Engineer: What surface of the target does the binder cover?

Analyst: The nanobody covers an N-terminal strand and the neighbouring helices of RelE, a bacterial addiction module toxin. All structures and binding effects here come from computation, not measurement.

Engineer: The target sequence is: MAFILILKPGAKKELDKLEYTDRIKAQIVLEIILEDPFSGKKLTGELPNQYSMRTWPFRIVYEIRKQQLIILILRIRHRKDAYR

The starting nanobody, numbered sequentially rather than by an antibody scheme, is: QVQLVESGGGLVQAGGSLRLSCAASGRTDRILTMGWFRQAQGKEREFVATILYIGGRTYYTNSVKGRFTISRDDATNTVYLQMNSLKPEDTAIYYCAAADGLSPASVRRPEFYNYWGQGTQVTVSS

A model of the two together, with the target as the first chain:
Amino acid sequence: MAFILILKPGAKKELDKLEYTDRIKAQIVLEIILEDPFSGKKLTGELPNQYSMRTWPFRIVYEIRKQQLIILILRIRHRKDAYR
Amino acid sequence: QVQLVESGGGLVQAGGSLRLSCAASGRTDRILTMGWFRQAQGKEREFVATILYIGGRTYYTNSVKGRFTISRDDATNTVYLQMNSLKPEDTAIYYCAAADGLSPASVRRPEFYNYWGQGTQVTVSS
């Protein structure tokens, strides 16, 4: 019935590196994704189920596994770290 | 691969207080949800309280609101349950639970949680 959001280990590490106020902001974006996962920008490429949510200061890339009702967070990038 | 260890249970008179602790160890890097359930003799395990990732959002069963407070220390992966104004009806084995996922709609369901502690007995006498 409801999607469950999970993080890849790499994405969890990226989240944990954020300063406290930015981690709270990131969690809010994750909850927005959880409530409406298809609202993100669908990414073009090899994998058709990947999406990007851009909410300043973050870009979050995730995969929707519709049959399992899972949202897998692949990457969380802060604007300052986008090119690293 | 995750171990949850409860402590702080015991015998207390009605109106008293106890503080339960639950320490998570092992592969805890993916845990996004931690909470407490309880099971009274002859009854099914029931939801008590849950706290999400950054110690911000909490959920309680109605019978404990205003008396119990859940909190979390993110640095130590430890969750606490402060139980005040205890009643005989609060007598139960209290279980710590943890989940890898985030799902506010699911936090009251035991099936959502991936890891469980052994439980700690709380007994409230009149």
């Amino acid at each position: 019935m409801a999607f469950i959001l999970i993080l890849k280990p790499g994405a969890k590490k990226e989240l944990d590196k954020l300063e406290y106020t930015d981690r709270i902001k990131a969690q809010i974006v994750l909850e927005i994704i959880l409530e409406d996962p298809f609202s993100g920008k669908k990414l073009t490429g090899e994998l058709p189920n990947q999406y990007s949510m851009r909410t300043w200061p973050f870009r979050i890339v995730y995969e929707i596994r519709k049959q399992q009702l899972i949202i897998l967070i692949l990457r969380i990038r802060h604007r300052k770290d986008a090119y690293r | 691969q995750v171990q949850l260890v409860e402590s702080g249970g015991g015998l207390v008179q009605a109106g008293g207080s106890l503080r339960l602790s639950c320490a998570a160890s092992g592969r805890t890097d993916r845990i996004l949800t931690m909470g407490w359930f309880r099971q009274a003799q002859g009854k099914e395990r029931e939801f008590v309280a849950t706290i999400l990732y950054i110690g911000g959002r909490t959920y309680y069963t109605n019978s404990v609101k205003g008396r119990f407070t859940i909190s979390r220390d993110d640095a130590t992966n430890t969750v606490y349950l402060q139980m005040n104004s205890l009643k005989p009806e609060d007598t139960a084995i209290y279980y710590c639970a943890a989940a890898d996922g985030l799902s506010p709609a699911s936090v009251r369901r035991p099936e959502f949680y991936n890891y469980w502690g052994q439980g700690t007995q709380v007994t409230v006498s009149s």

True or false: L32I in CDR1 would cost the binder some binding.

Analyst: Leu32 rests against the target's Leu7 and Lys12. True, binding is predicted to fall. No reliable pose emerges, so I can only infer that isoleucine, branching nearer the backbone, fits less well.

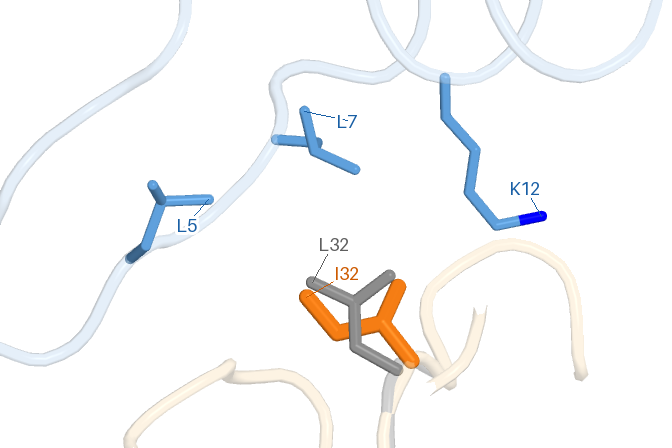
L32I beside target Leu5, Leu7 and Lys12, with the old side chain gray, the new one orange and target residues blue. Only one of the repeated predictions is pictured each time, with dashes for its possible hydrogen bonds; a bond that most other predictions lack is treated as absent in the text.

Engineer: What's your best estimate for L52D in CDR2: stronger, weaker or preserved binding?

Analyst: Leu52 only grazes the target's Gln27 and Glu31. Much weaker, by this estimate. The binder's placement becomes uncertain; aspartate may suffer from losing hydrophobic bulk and bringing negative charge near Glu31.

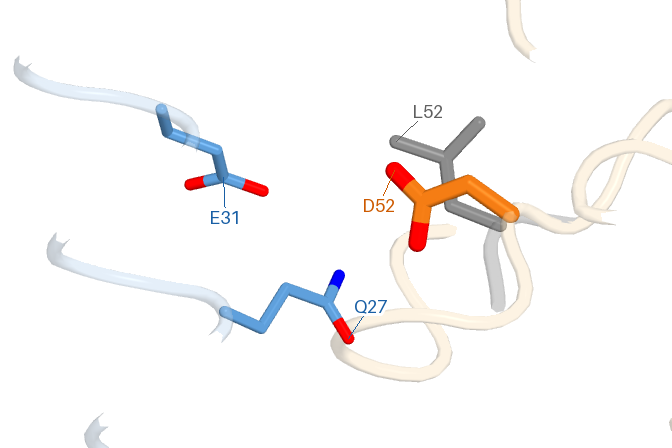
L52D laid onto the earlier pose, near target Gln27 and Glu31.

Engineer: Would I regret ordering R57L with G101L?

Analyst: Arg57 in CDR2 forms a salt bridge with target Glu31, and Gly101 in CDR3 skims the target strand from Ile4 to Ile6. Probably; predicted binding gets far worse, with no dependable pose. Losing the charge pair or crowding the strand could each be responsible.

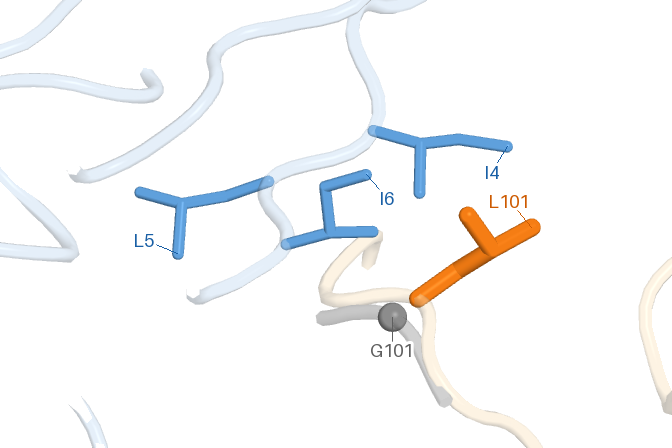
G101L laid onto the earlier pose, beside target Ile4, Leu5 and Ile6.

Engineer: True or false: D100E with L102I, both in CDR3, would cost some binding.

Analyst: Asp100 brushes target Leu5 and Ile6, while Leu102 makes a backbone-to-backbone hydrogen bond with Leu5. False; it gains predicted binding, and this design becomes the reference, carrying both mutations forward. Glu100 just brushes Ile6, Ile102 keeps the bond, and binder Ile54 loses a backbone hydrogen bond to target Gln27. These contacts don't explain the gain. Isoleucine's preference for strand geometry might help, but neither mutation can be credited alone.

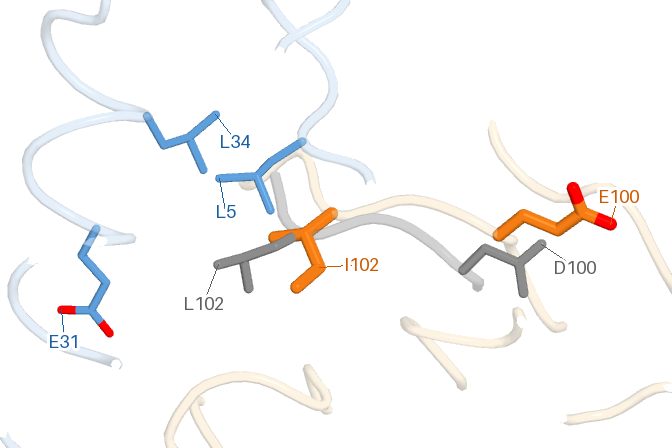
L102I and D100E, with target Leu5, Glu31 and Leu34.

Engineer: Does G56D in CDR2 strengthen, weaken or preserve binding?

Analyst: Gly56 has no consistent target contact. Preserves it, by this estimate, and the reference stays. Asp56 makes no lasting contact either. Binder Ile54 gains packing on target Leu15 and regains its bond to Gln27, but binder Arg72 approaches the like-charged target Arg23. These shifts may cancel.

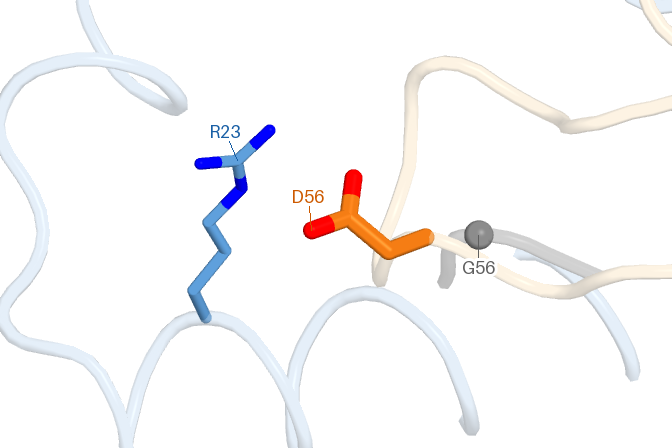
G56D, with target Arg23.

Engineer: Is A105W in CDR3 something I'd regret, binding-wise?

Analyst: Ala105 lightly touches target Ala2. Probably; binding is predicted to worsen. Trp105 does pack against Ala2, so the contacts don't explain the decline. Perhaps so small a partner can't repay the cost of accommodating a large ring.

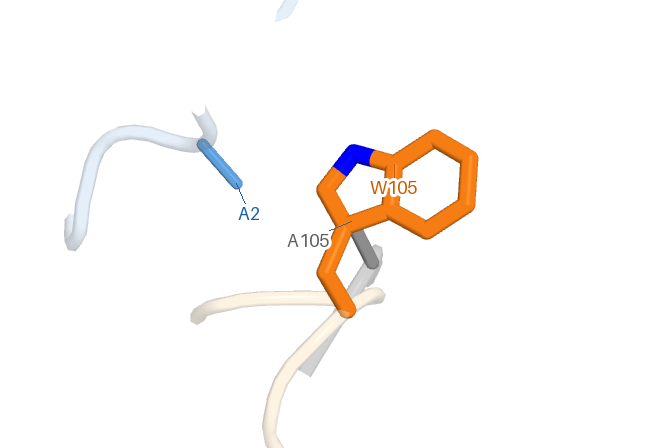
A105W beside target Ala2.

Engineer: True or false: Y53L in CDR2 would cost some binding.

Analyst: Tyr53 lies against target Lys12 and Leu15 and hydrogen-bonds to Asp16. False; predicted binding improves greatly, and this is the new reference. Leu53 has no persistent target contact, but its neighbours gain packing: Leu52 on target Gln27, Ile54 on Leu15 and Arg57 on Glu31. Binder Pro104 loses contact with target Leu34. Removing the ring plausibly lets CDR2 settle better against the helices.

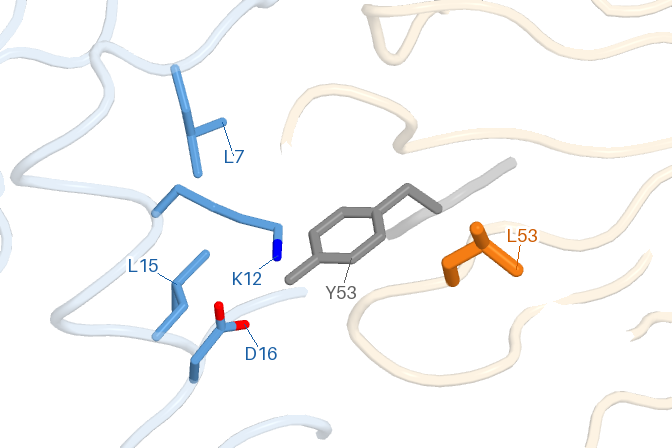
Y53L, with target Leu7, Lys12, Leu15 and Asp16.

Engineer: What do you estimate L52Y does to binding?

Analyst: Leu52 now packs against target Gln27. Weakens it greatly, by this estimate. Tyr52 lies against the target's Ile32 instead, suggesting that the ring can't fit where leucine sits and the binder shifts.

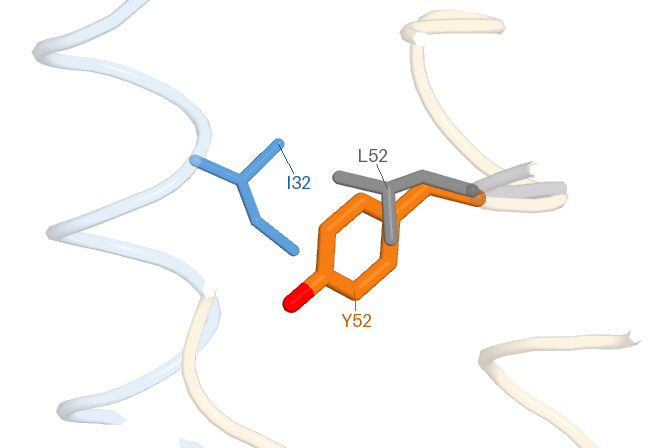
L52Y near target Ile32, with the old binder laid onto the new pose.

Engineer: Would I regret ordering L52G?

Analyst: That again replaces the leucine on target Gln27. Probably; predicted binding gets worse. Gly52 holds no steady contact. Taken with aspartate and tyrosine, this suggests the position suits a medium-sized hydrophobic side chain.

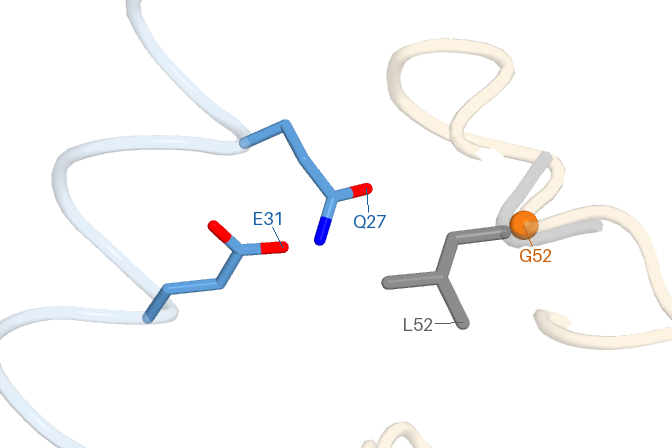
L52G, with target Gln27 and Glu31.

Engineer: True or false: I54S in CDR2 would cost some binding.

Analyst: Ile54 nestles against target Leu15, Arg23 and Gln27. True, the predicted loss is large, and no convincing pose remains. Small, polar serine probably can't fill the space between Leu15 and the carbon stems of the other two.

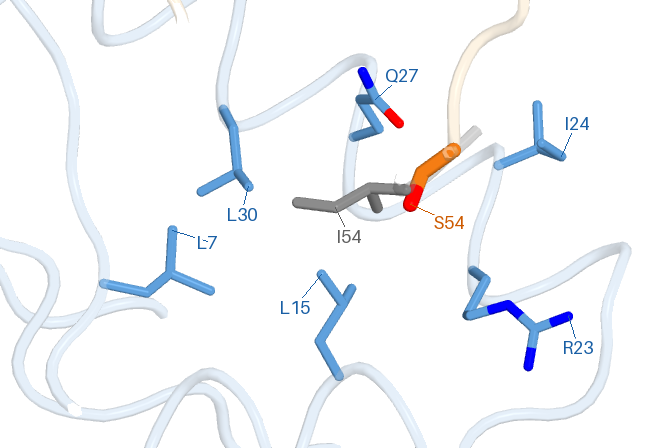
I54S amid target Leu7, Leu15, Arg23, Ile24, Gln27 and Leu30.

Engineer: Your best estimate for F112I in CDR3: stronger, weaker or preserved?

Analyst: Phe112 leans on target Ile4. Much weaker, by this estimate. Ile112 hardly reaches Ile4, although binder Pro104 regains contact with target Leu34. Hydrophobicity alone seems insufficient without the ring's reach and flat face.

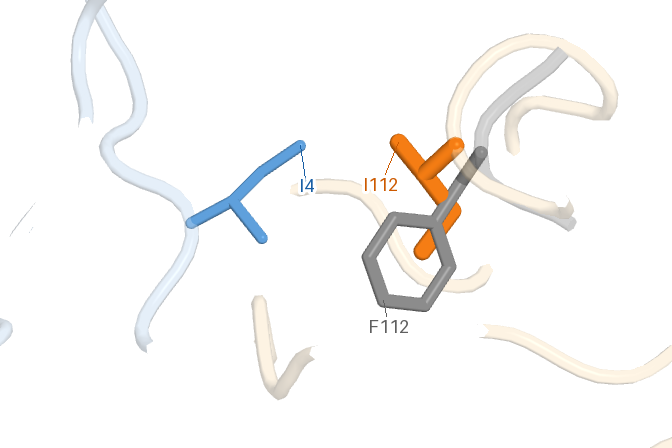
F112I beside target Ile4.

Engineer: Is L53W with I102L an order I'd regret?

Analyst: Leu53 has no steady partner, while Ile102 bonds to target Leu5 through the backbone and packs against Leu5 and Leu34. Probably; predicted binding gets far worse. Trp53 contacts target Lys12, Leu15 and Asp16, but binder Arg57 loses its packing on Glu31. Leu102 keeps the bond and the Leu34 contact but stops packing on Leu5. A ring at 53 may again hold CDR2 out of place, though the two effects can't be separated.

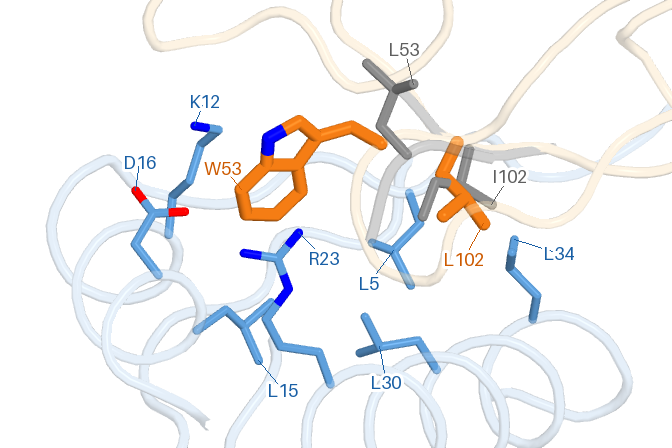
I102L and L53W, with target Leu5, Lys12, Leu15, Asp16 and Leu34.

Engineer: True or false: L32H with I54D would cost some binding.

Analyst: Leu32 covers target Leu7 and Lys12, and Ile54 covers Leu15, Arg23 and Gln27. True, predicted binding falls sharply, leaving no trustworthy pose. Both mutations make a hydrophobic contact polar, and either could be enough. Having Arg23 nearby doesn't appear to rescue the aspartate.

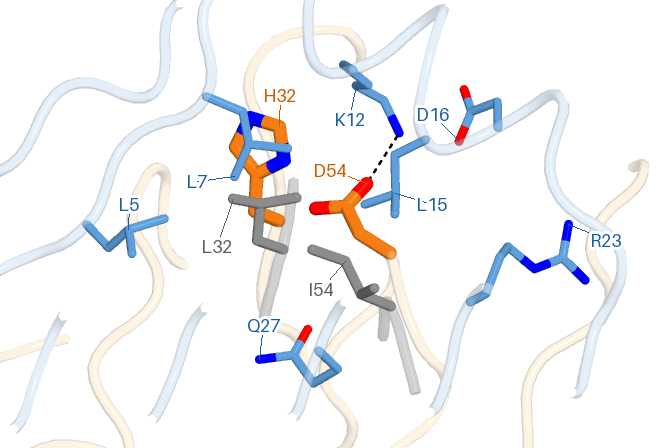
I54D and L32H, with target Leu7, Lys12, Leu15, Arg23 and Gln27.

Engineer: Does L32G with R57V strengthen, weaken or preserve binding?

Analyst: Leu32 sits on target Leu7 and Lys12, and Arg57 both packs against Glu31 and pairs with its charge. Weakens it greatly, by this estimate. The pose is unresolved. Glycine presumably leaves a gap and valine can't form the salt bridge, but their shares of the loss are unknown.

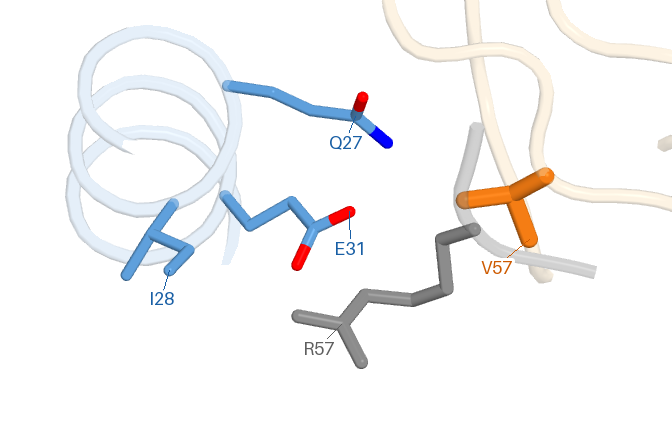
R57V near target Gln27, Ile28 and Glu31.

Engineer: Would I regret F112Y?

Analyst: Phe112 presents its ring to target Ile4. Probably; binding is expected to worsen. Tyr112 still packs there, so the contacts offer no clear cause. The added hydroxyl may be awkward to accommodate in a nonpolar spot.

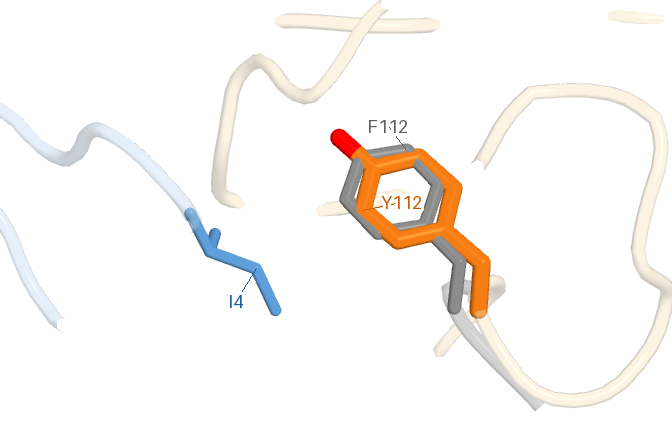
F112Y beside target Ile4.

Engineer: True or false: G101N would cost some binding.

Analyst: Gly101 makes glancing contact with target Ile4, Leu5 and Ile6. True, predicted binding drops steeply, with no reliable pose. As with the earlier leucine, a side chain may crowd the strand or disfavor a backbone shape that glycine allows.

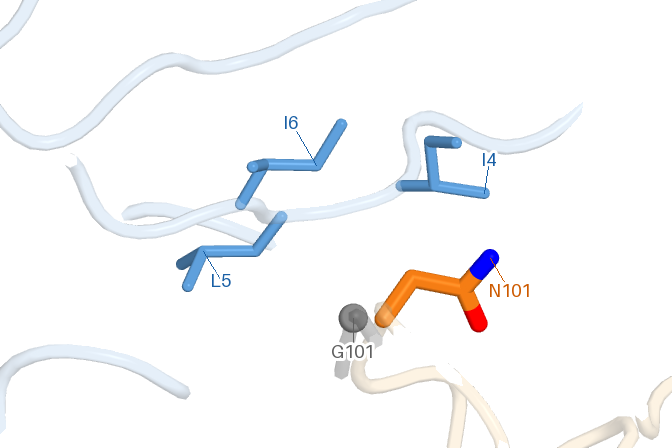
G101N beside target Ile4, Leu5 and Ile6.

Engineer: What's your estimate for L52A with I102A?

Analyst: Leu52 rests on target Gln27; Ile102 packs on Leu5 and Leu34 and holds the backbone bond to Leu5. Much weaker binding, by this estimate, and the binder's position is uncertain. Alanine could still make a backbone bond, so lost side-chain packing at either or both sites is the likelier cause.

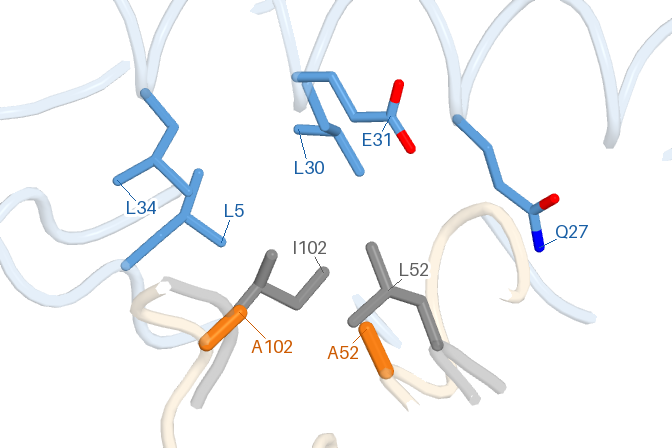
I102A and L52A, with target Leu5, Gln27, Leu30, Glu31 and Leu34.

Engineer: Which design is best overall?

Analyst: The one carrying Y53L, D100E and L102I. It has a confidently modelled interface and is predicted to bind far better than the start. Its sequence is: QVQLVESGGGLVQAGGSLRLSCAASGRTDRILTMGWFRQAQGKEREFVATILLIGGRTYYTNSVKGRFTISRDDATNTVYLQMNSLKPEDTAIYYCAAAEGISPASVRRPEFYNYWGQGTQVTVSS

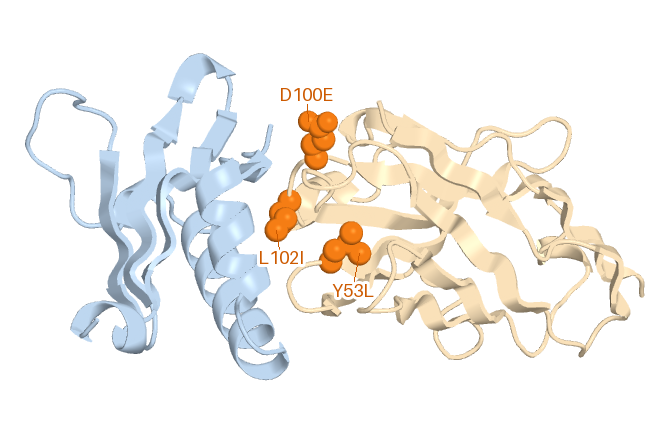
The final complex, with the target pale blue, the binder pale orange and the side chains that differ from the start as orange spheres.

Engineer: So what does this target want from a binder?

Analyst: Along the target strand, the predictions favor a close-fitting CDR3. Gly101 leaves room, and Ile102 bonds to the backbone of target Leu5 while packing on Leu5 and Leu34, though its gain is only seen together with Glu100. Binder Ser103 hydrogen-bonds to the backbone of target Phe3 and joins the plain aromatic ring of Phe112 against Ile4.

Toward the helices, they favor aliphatic side chains of particular shapes: binder Leu32 on target Leu7 and Lys12, Leu52 on Gln27, and Ile54 among Leu15, Arg23 and Gln27. Binder Gly55 adds a backbone hydrogen bond to Gln27. Arg57 supplies a long, positive partner for target Glu31, although it is never mutated alone.

The predictions argue against shrinking the hydrophobic anchors or making them polar, adding a side chain at binder position 101, and placing large rings at 52, 53 or 105. At 53 they favor leucine despite its lack of steady contact, apparently because the fit of the whole loop matters more than one residue's own interactions.